Student: The target is a four helix bundle protein from Candidatus Roizmanbacteria.

Its sequence: MPAKNFKVEFMRRTFNFSLLLVKFISIVSPTATTKVIIDQVLRSGLSIGANVTEAQGSSSKNEFKNFIHHAYKSSLETRYWLTILKEIITDKEKSQVEPLINEVKEISKILGSILLTLKGKKIIHS

The starting minibinder: MSEIKKRLMREMREYARKVVKKEGMPQEELNKFFSYLDRIKENYLSEEIWRNLIRILKGYDALI

Predicted structure:
């Protein structure tokens, strides 16, 4: 299970991702096509930090696992929508979205690892 | 802007002030966050998006 300092550091990391996401969206030129995708990116992307943060206030292991599971699904959805967005925005904007795609991939890996531990897939070794 | 969105924005600012007081997030970072929000067109920010922003700030305030 994550250590106390890791939980706080990961919560801060997902919060910083949320700040960077909002910053990027604030500079994207709106079109009819990008508007629909941006809504999906913001909905799913901000859900990651919301669920990770709320997981820290959980009163049981099951409650914590449920919040992390939702964050994980949201992170996969965010990767999908950012990848779509990258293909329909300007070349200048593409270079600015790439760091976000890379960060949410790392966040997904961390969330996936936490879930495997919580689901007891490694219970034989602990 | 709907009354729901105005209320949610006030709630966000309330939690943001609490976070700053608790030293969980530097005032500078919160100021940047709100400046970015001001730049986003209102029609990008659905009610669900506003509620997620509140969940992030409220949860962070509760833990720091």
């Amino acid at each position: 299970m994550p250590a106390k300092n890791f939980k706080v550091e990961f919560m801060r990391r997902t919060f910083n991702f949320s700040l960077l996401l909002v910053k990027f969206i604030s500079i994207v030129s709106p079109t009819a096509t990008t508007k629909v995708i941006i809504d999906q990116v913001l909905r799913s992307g901000l859900s990651i930090g919301a669920n990770v943060t709320e997981a820290q206030g959980s009163s049981s292991k099951n409650e914590f696992k449920n919040f992390i599971h939702h964050a994980y699904k949201s992170s996969l959805e965010t990767r999908y929508w950012l990848t779509i967005l990258k293909e329909i925005i300007t070349d200048k904007e593409k270079s600015q979205v790439e760091p976000l795609i890379n960060e949410v991939k790392e966040i997904s890996k961390i969330l996936g690892s936490i879930l495997l531990t919580l689901k007891g897939k490694k219970i034989i070794h602990s | 802007m709907s009354e729901i969105k105005k209320r949610l924005m006030r709630e966000m600012r309330e939690y943001a002030r609490k976070v700053v007081k608790k030293e969980g997030m530097p005032q500078e970072e919160l100021n940047k966050f709100f400046s970015y929000l001001d730049r986003i067109k209102e029609n990008y920010l659905s009610e669900e998006i506003w509620r997620n922003l509140i969940r992030i700030l409220k949860g962070y305030d509760a833990l720091i």

Tutor: Every structure and change in binding here is predicted, not measured.

Student: Binder F33 in helix 2 touches target L19 and V22, and binder I56 in helix 3 touches target F15, L46, G49 and A50. Is the mutant with F33->V and I56->S predicted to bind more or less avidly than the start?

Tutor: Less avidly, so the start remains our reference, the best design so far. The mutant has no reliable placement on the target. Both smaller side chains probably give up hydrophobic contact.

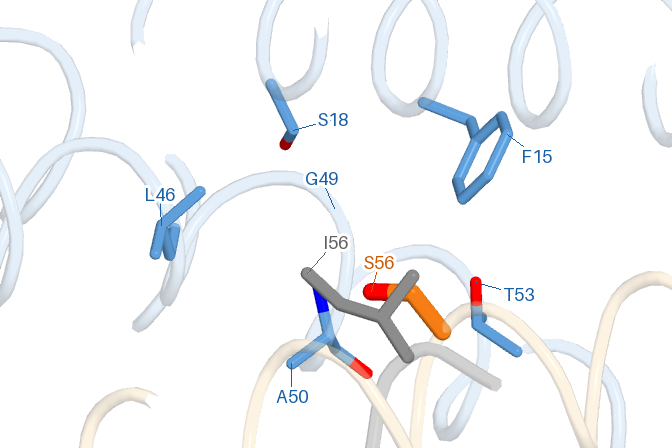
I56->S near target F15, L46, G49 and A50, with the old side chain gray, the new one orange and target residues blue. These views use one predicted model apiece and draw its polar contacts as dashes; the text goes by what most predictions agree on, which may be fewer bonds.

Student: In binder helix 3, E48 forms a salt bridge with target R43, and L53 rests against target L46. How would binding shift with E48->Q and L53->K?

Tutor: It is predicted to weaken greatly, and the bound arrangement is uncertain. Glutamine cannot keep the salt bridge, and lysine brings charge toward a leucine; either could be costly.

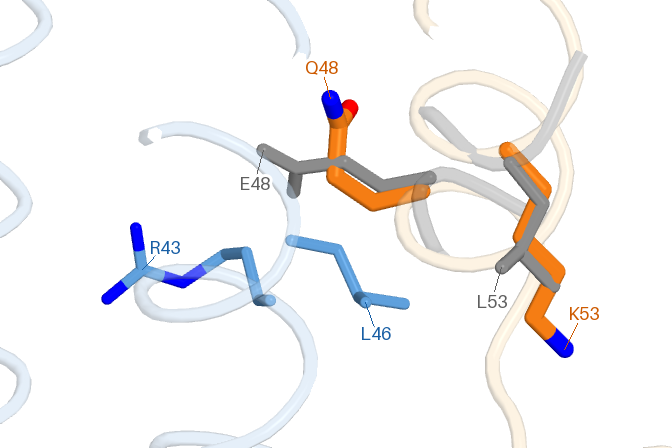
E48->Q and L53->K with target R43 and L46.

Student: Binder Y36 in helix 2 contacts target V22 and K23, and binder I49 in helix 3 contacts target L42 and R43. Is the mutant with Y36->M and I49->M expected to bind worse?

Tutor: Yes, far worse, with no dependable model of its contacts. Flexible methionines may be poor replacements for a rigid ring and a branched side chain.

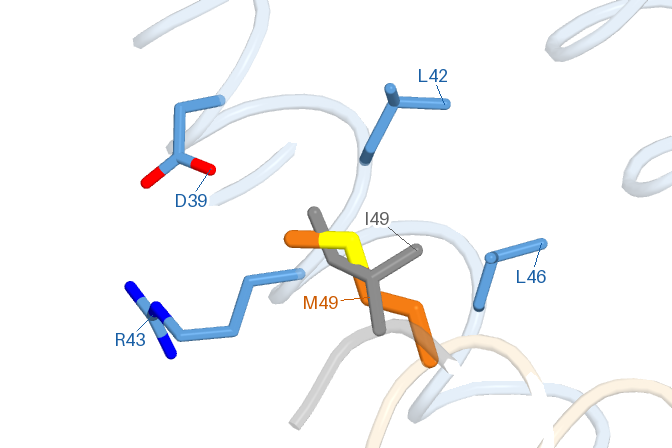
I49->M with target D39, L42, R43 and L46.

Student: Binder L57, also in helix 3, touches target F15. Is L57->F, together with I49->D beside target L42 and R43, predicted to make the binder stickier?

Tutor: Yes, far stickier, and this mutant becomes the reference. Binder D49 meets target L46, while F57 stays against target F15. Binder L63 gains target V8, though Y36 loses target V22 and Y44 loses target P30. Contact between aromatic rings is a plausible reason, but neither substitution is tested alone.

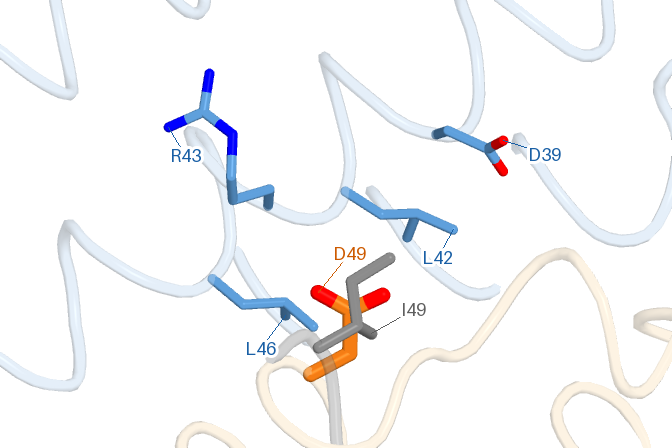
I49->D with target D39, L42, R43 and L46.

Student: In binder helix 2, F33 covers target L19 and V22, and I40 meets target I25 and S26. Tell me plainly whether F33->H with I40->V helps or harms predicted binding.

Tutor: It harms it greatly. H33 only grazes target L19, and V40 only grazes target V22. Other contacts rearrange, with binder M25 leaving target F15 and binder L37 leaving target V22. A polar ring and a shorter side chain probably cover this hydrophobic surface poorly.

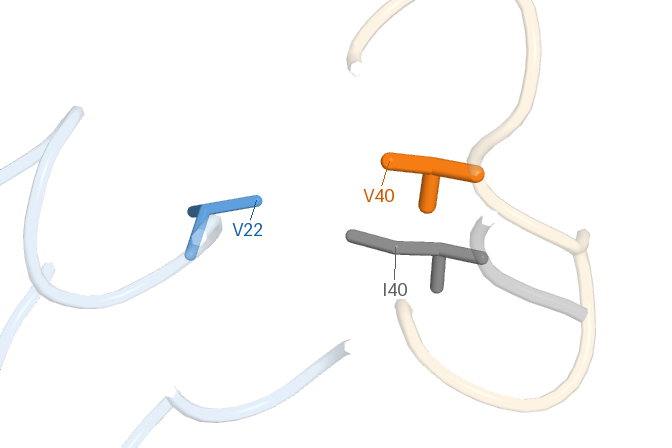
I40->V near target V22, with the old binder laid onto the new pose.

Student: Binder Y36 now lies against target K23 and S26, and L53 against target L46. Do Y36->R and L53->Q give more or less avid binding in the prediction?

Tutor: Far less avid, with no trustworthy bound structure. Arginine may be repelled by target K23, and glutamine is probably too polar for target L46.

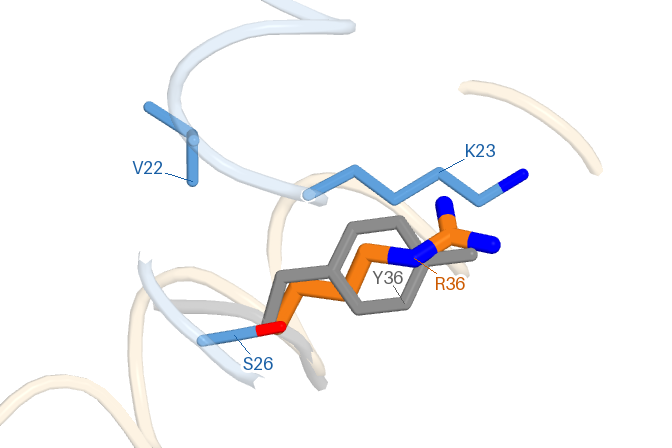
Y36->R with target V22, K23 and S26.

Student: Binder N43 in helix 2 just brushes target K35 and D39, while binder D49 touches target L46. How would binding shift with N43->R and D49->L?

Tutor: It is predicted to strengthen, and both substitutions join the reference. Binder R43 lies against target P30 and K35, and L49 against target L42 and L46. Binder E48 loosens from target R43, and N52 from target L46. Arginine's reach or leucine's hydrophobic surface could explain the gain.

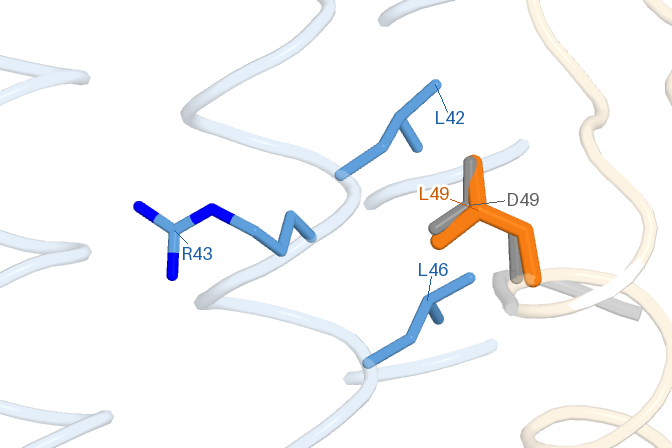
D49->L with target L42, R43 and L46.

Student: Binder E14 in helix 1 makes no lasting contact, and L49 touches target L42 and L46. Is the mutant with E14->K and L49->D expected to bind worse?

Tutor: No, it is comparable, and the reference stays. Binder K14 is also unengaged, D49 keeps only target L46, and binder E48 and N52 regain their contacts. Leucine seems dispensable here, which suggests that N43->R mattered more in the preceding pair.

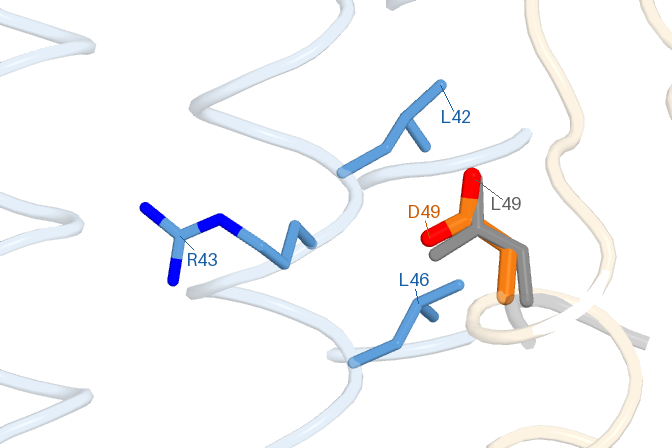
L49->D with target L42, R43 and L46.

Student: Binder F33 sits against target L19 and V22, and L53 against target L46. Are F33->D and L53->I predicted to make the binder stickier?

Tutor: No, far less sticky, and its position on the target is unresolved. Putting a charge against hydrophobic residues is probably expensive, though isoleucine's different shape may contribute.

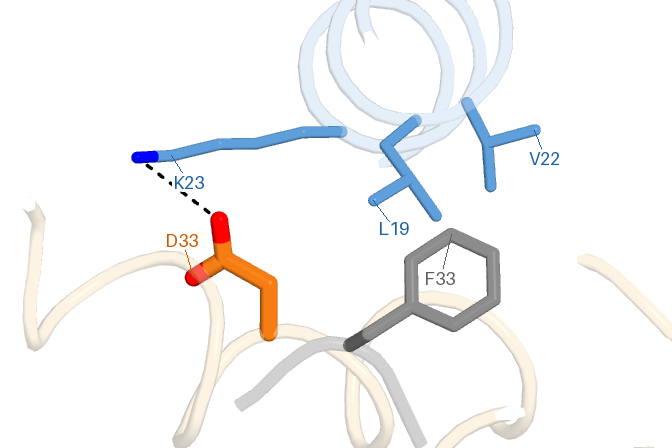
F33->D with target L19, V22 and K23.

Student: Binder Y36 contacts target K23 and S26, and F57 now contacts target F15 and L19. Does Y36->Q with F57->V help or harm modelled binding?

Tutor: It harms it greatly. Q36 keeps the same partners, but V57 reaches only target F15, which binder M25 leaves. Despite new contacts, including a salt bridge from binder E23 to target R12, the broad surfaces of the rings seem hard to replace.

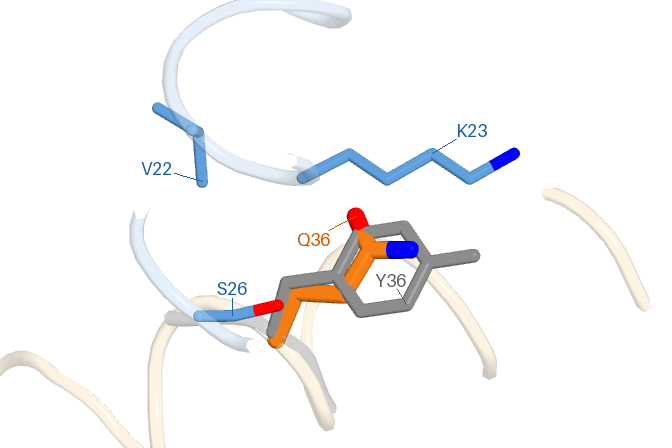
Y36->Q with target V22, K23 and S26.

Student: Binder E48 now only skims target R43, while L49 touches target L42 and L46. Is the mutant with E48->H and L49->K predicted to bind more or less avidly?

Tutor: About equally, so the reference stands. H48 lightly touches target R43 and S47. K49 lies along target L42, R43 and L46 and forms a salt bridge with target D39. Lysine's hydrocarbon stem probably stands in for leucine while its charged tip finds a partner.

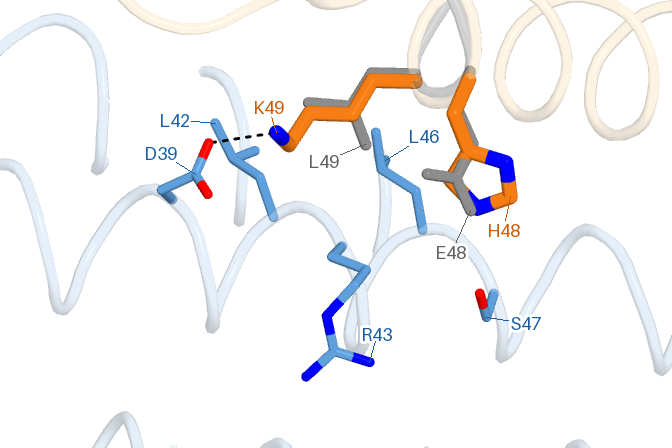
E48->H and L49->K with target D39, L42, R43, L46 and S47.

Student: Binder L37 in helix 2 touches target V22. Binder Y60 in helix 3 rests against target R12 and F15, hydrogen bonding to that arginine. How would binding shift with L37->V and Y60->Q?

Tutor: It is predicted to weaken sharply, with no reliable complex to inspect. Valine may fall short of target V22, and glutamine lacks the flat ring that tyrosine offers.

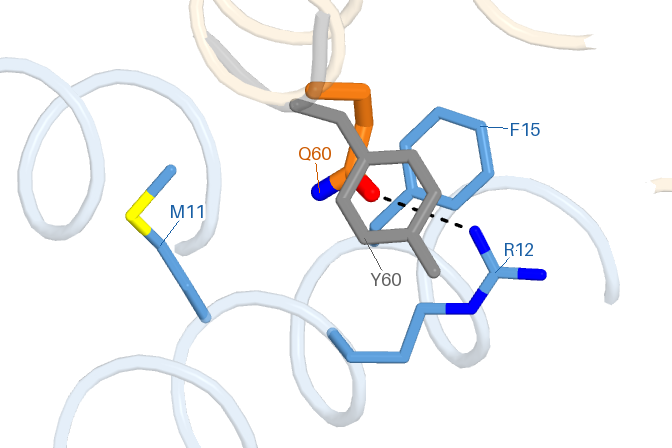
Y60->Q with target M11, R12 and F15.

Student: Take binder F33 on target L19 and V22 again, and L53 on target L46. Is the mutant with F33->Y and L53->I expected to bind worse?

Tutor: Yes, worse. Both new residues keep those partners, so the contacts do not explain it. The added hydroxyl or the altered branching may fit less comfortably.

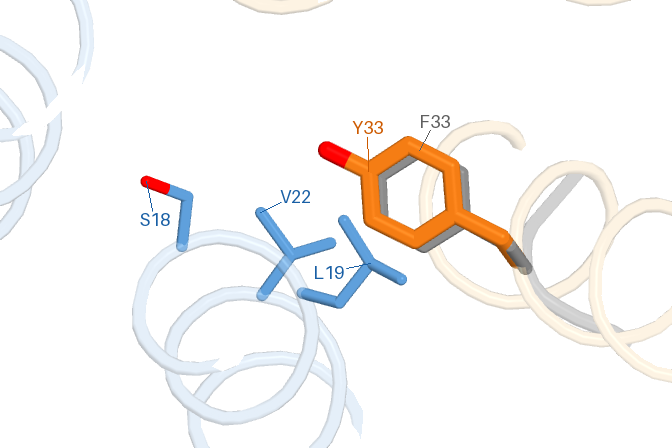
F33->Y with target S18, L19 and V22.

Student: Binder Y36 meets target K23 and S26, and F57 meets target F15 and L19. Are Y36->H and F57->L predicted to make the binder stickier?

Tutor: No, far less sticky. H36 keeps its partners and adds a hydrogen bond to target S26, while L57 keeps target F15 but loses target L19. As with glutamine and valine, the large rings appear to matter, but their shares cannot be separated.

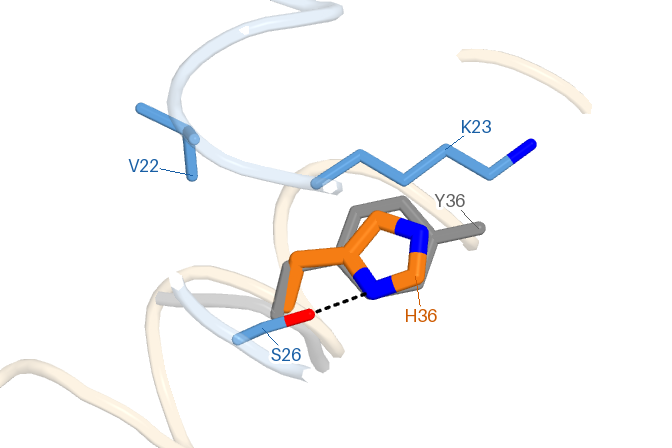
Y36->H with target V22, K23 and S26.

Student: Binder R39 in helix 2 touches and hydrogen bonds to target S26, and L49 touches target L42 and L46. Does R39->Y with L49->V help or harm predicted binding?

Tutor: It harms it. Y39 touches target S26 without the hydrogen bond, V49 keeps only target L42, and binder R43 loses target K35. The missing bond may matter, as may the gap at target L46, which leucine, aspartate and lysine all reach.

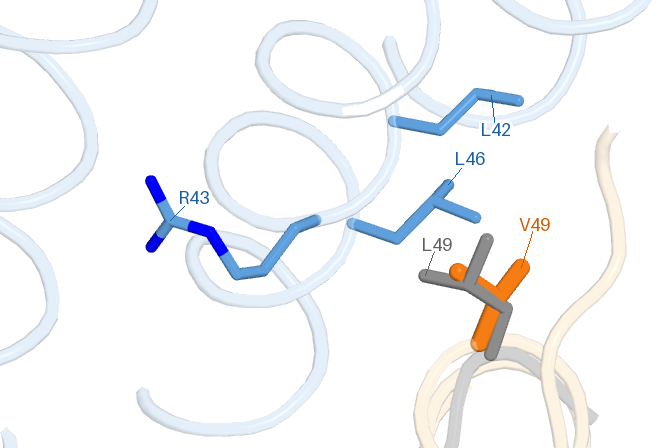
L49->V with target L42, R43 and L46.

Student: Binder E48 grazes target R43, and L53 contacts target L46. Do E48->D and L53->M give more or less avid binding in the prediction?

Tutor: Less avid. D48 has no stable contact, while M53 still meets target L46. Binder L49 loses target L46, N52 loses target A50, and L63 trades target V8 for Q56. The pair may change how helix 3 sits, and aspartate generally favors helices less than glutamate does.

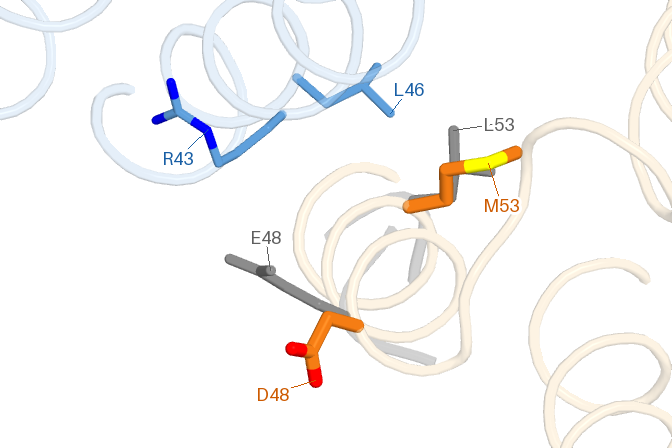
E48->D and L53->M with target R43 and L46.

Student: Which design ranks best overall?

Tutor: The one carrying N43->R, I49->L and L57->F relative to the start. It is predicted to bind far better than the start, with a confidently modelled interface.

Its sequence: MSEIKKRLMREMREYARKVVKKEGMPQEELNKFFSYLDRIKERYLSEELWRNLIRIFKGYDALI

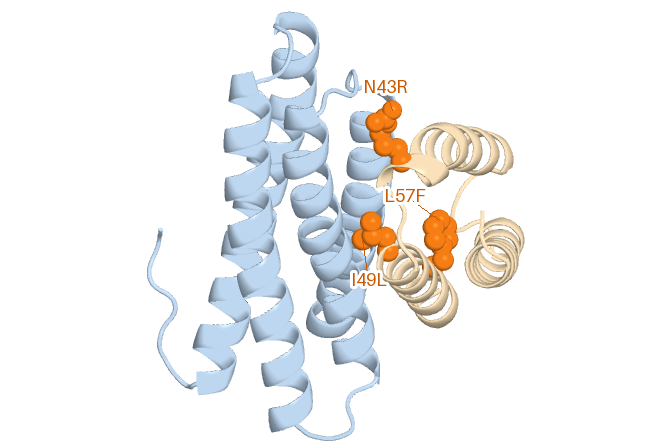
The final complex, with the target pale blue, the binder pale orange and side chains that differ from the start as orange spheres.

Student: What does this target want from a binder?

Tutor: The predictions favor broad hydrophobic cover of target F15, L19, V22 and L46. The binder supplies it with phenylalanine at 33 and 57, leucine at 37 and 53, and isoleucine at 56. Around that core, they favor binder Y36 by target K23, Y60 by target R12 and F15, R39 hydrogen bonding to target S26, and binder R43 reaching target P30 and K35.

Binder position 49 is more forgiving: leucine, aspartate and lysine appear in comparable designs. A salt bridge from binder position 48 seems unnecessary. The predictions argue against shrinking the core residues, making them polar or charged, or replacing the aromatic rings, and even conservative changes involving L53 rank lower. Because the substitutions come in pairs, each preference at a single position remains an inference.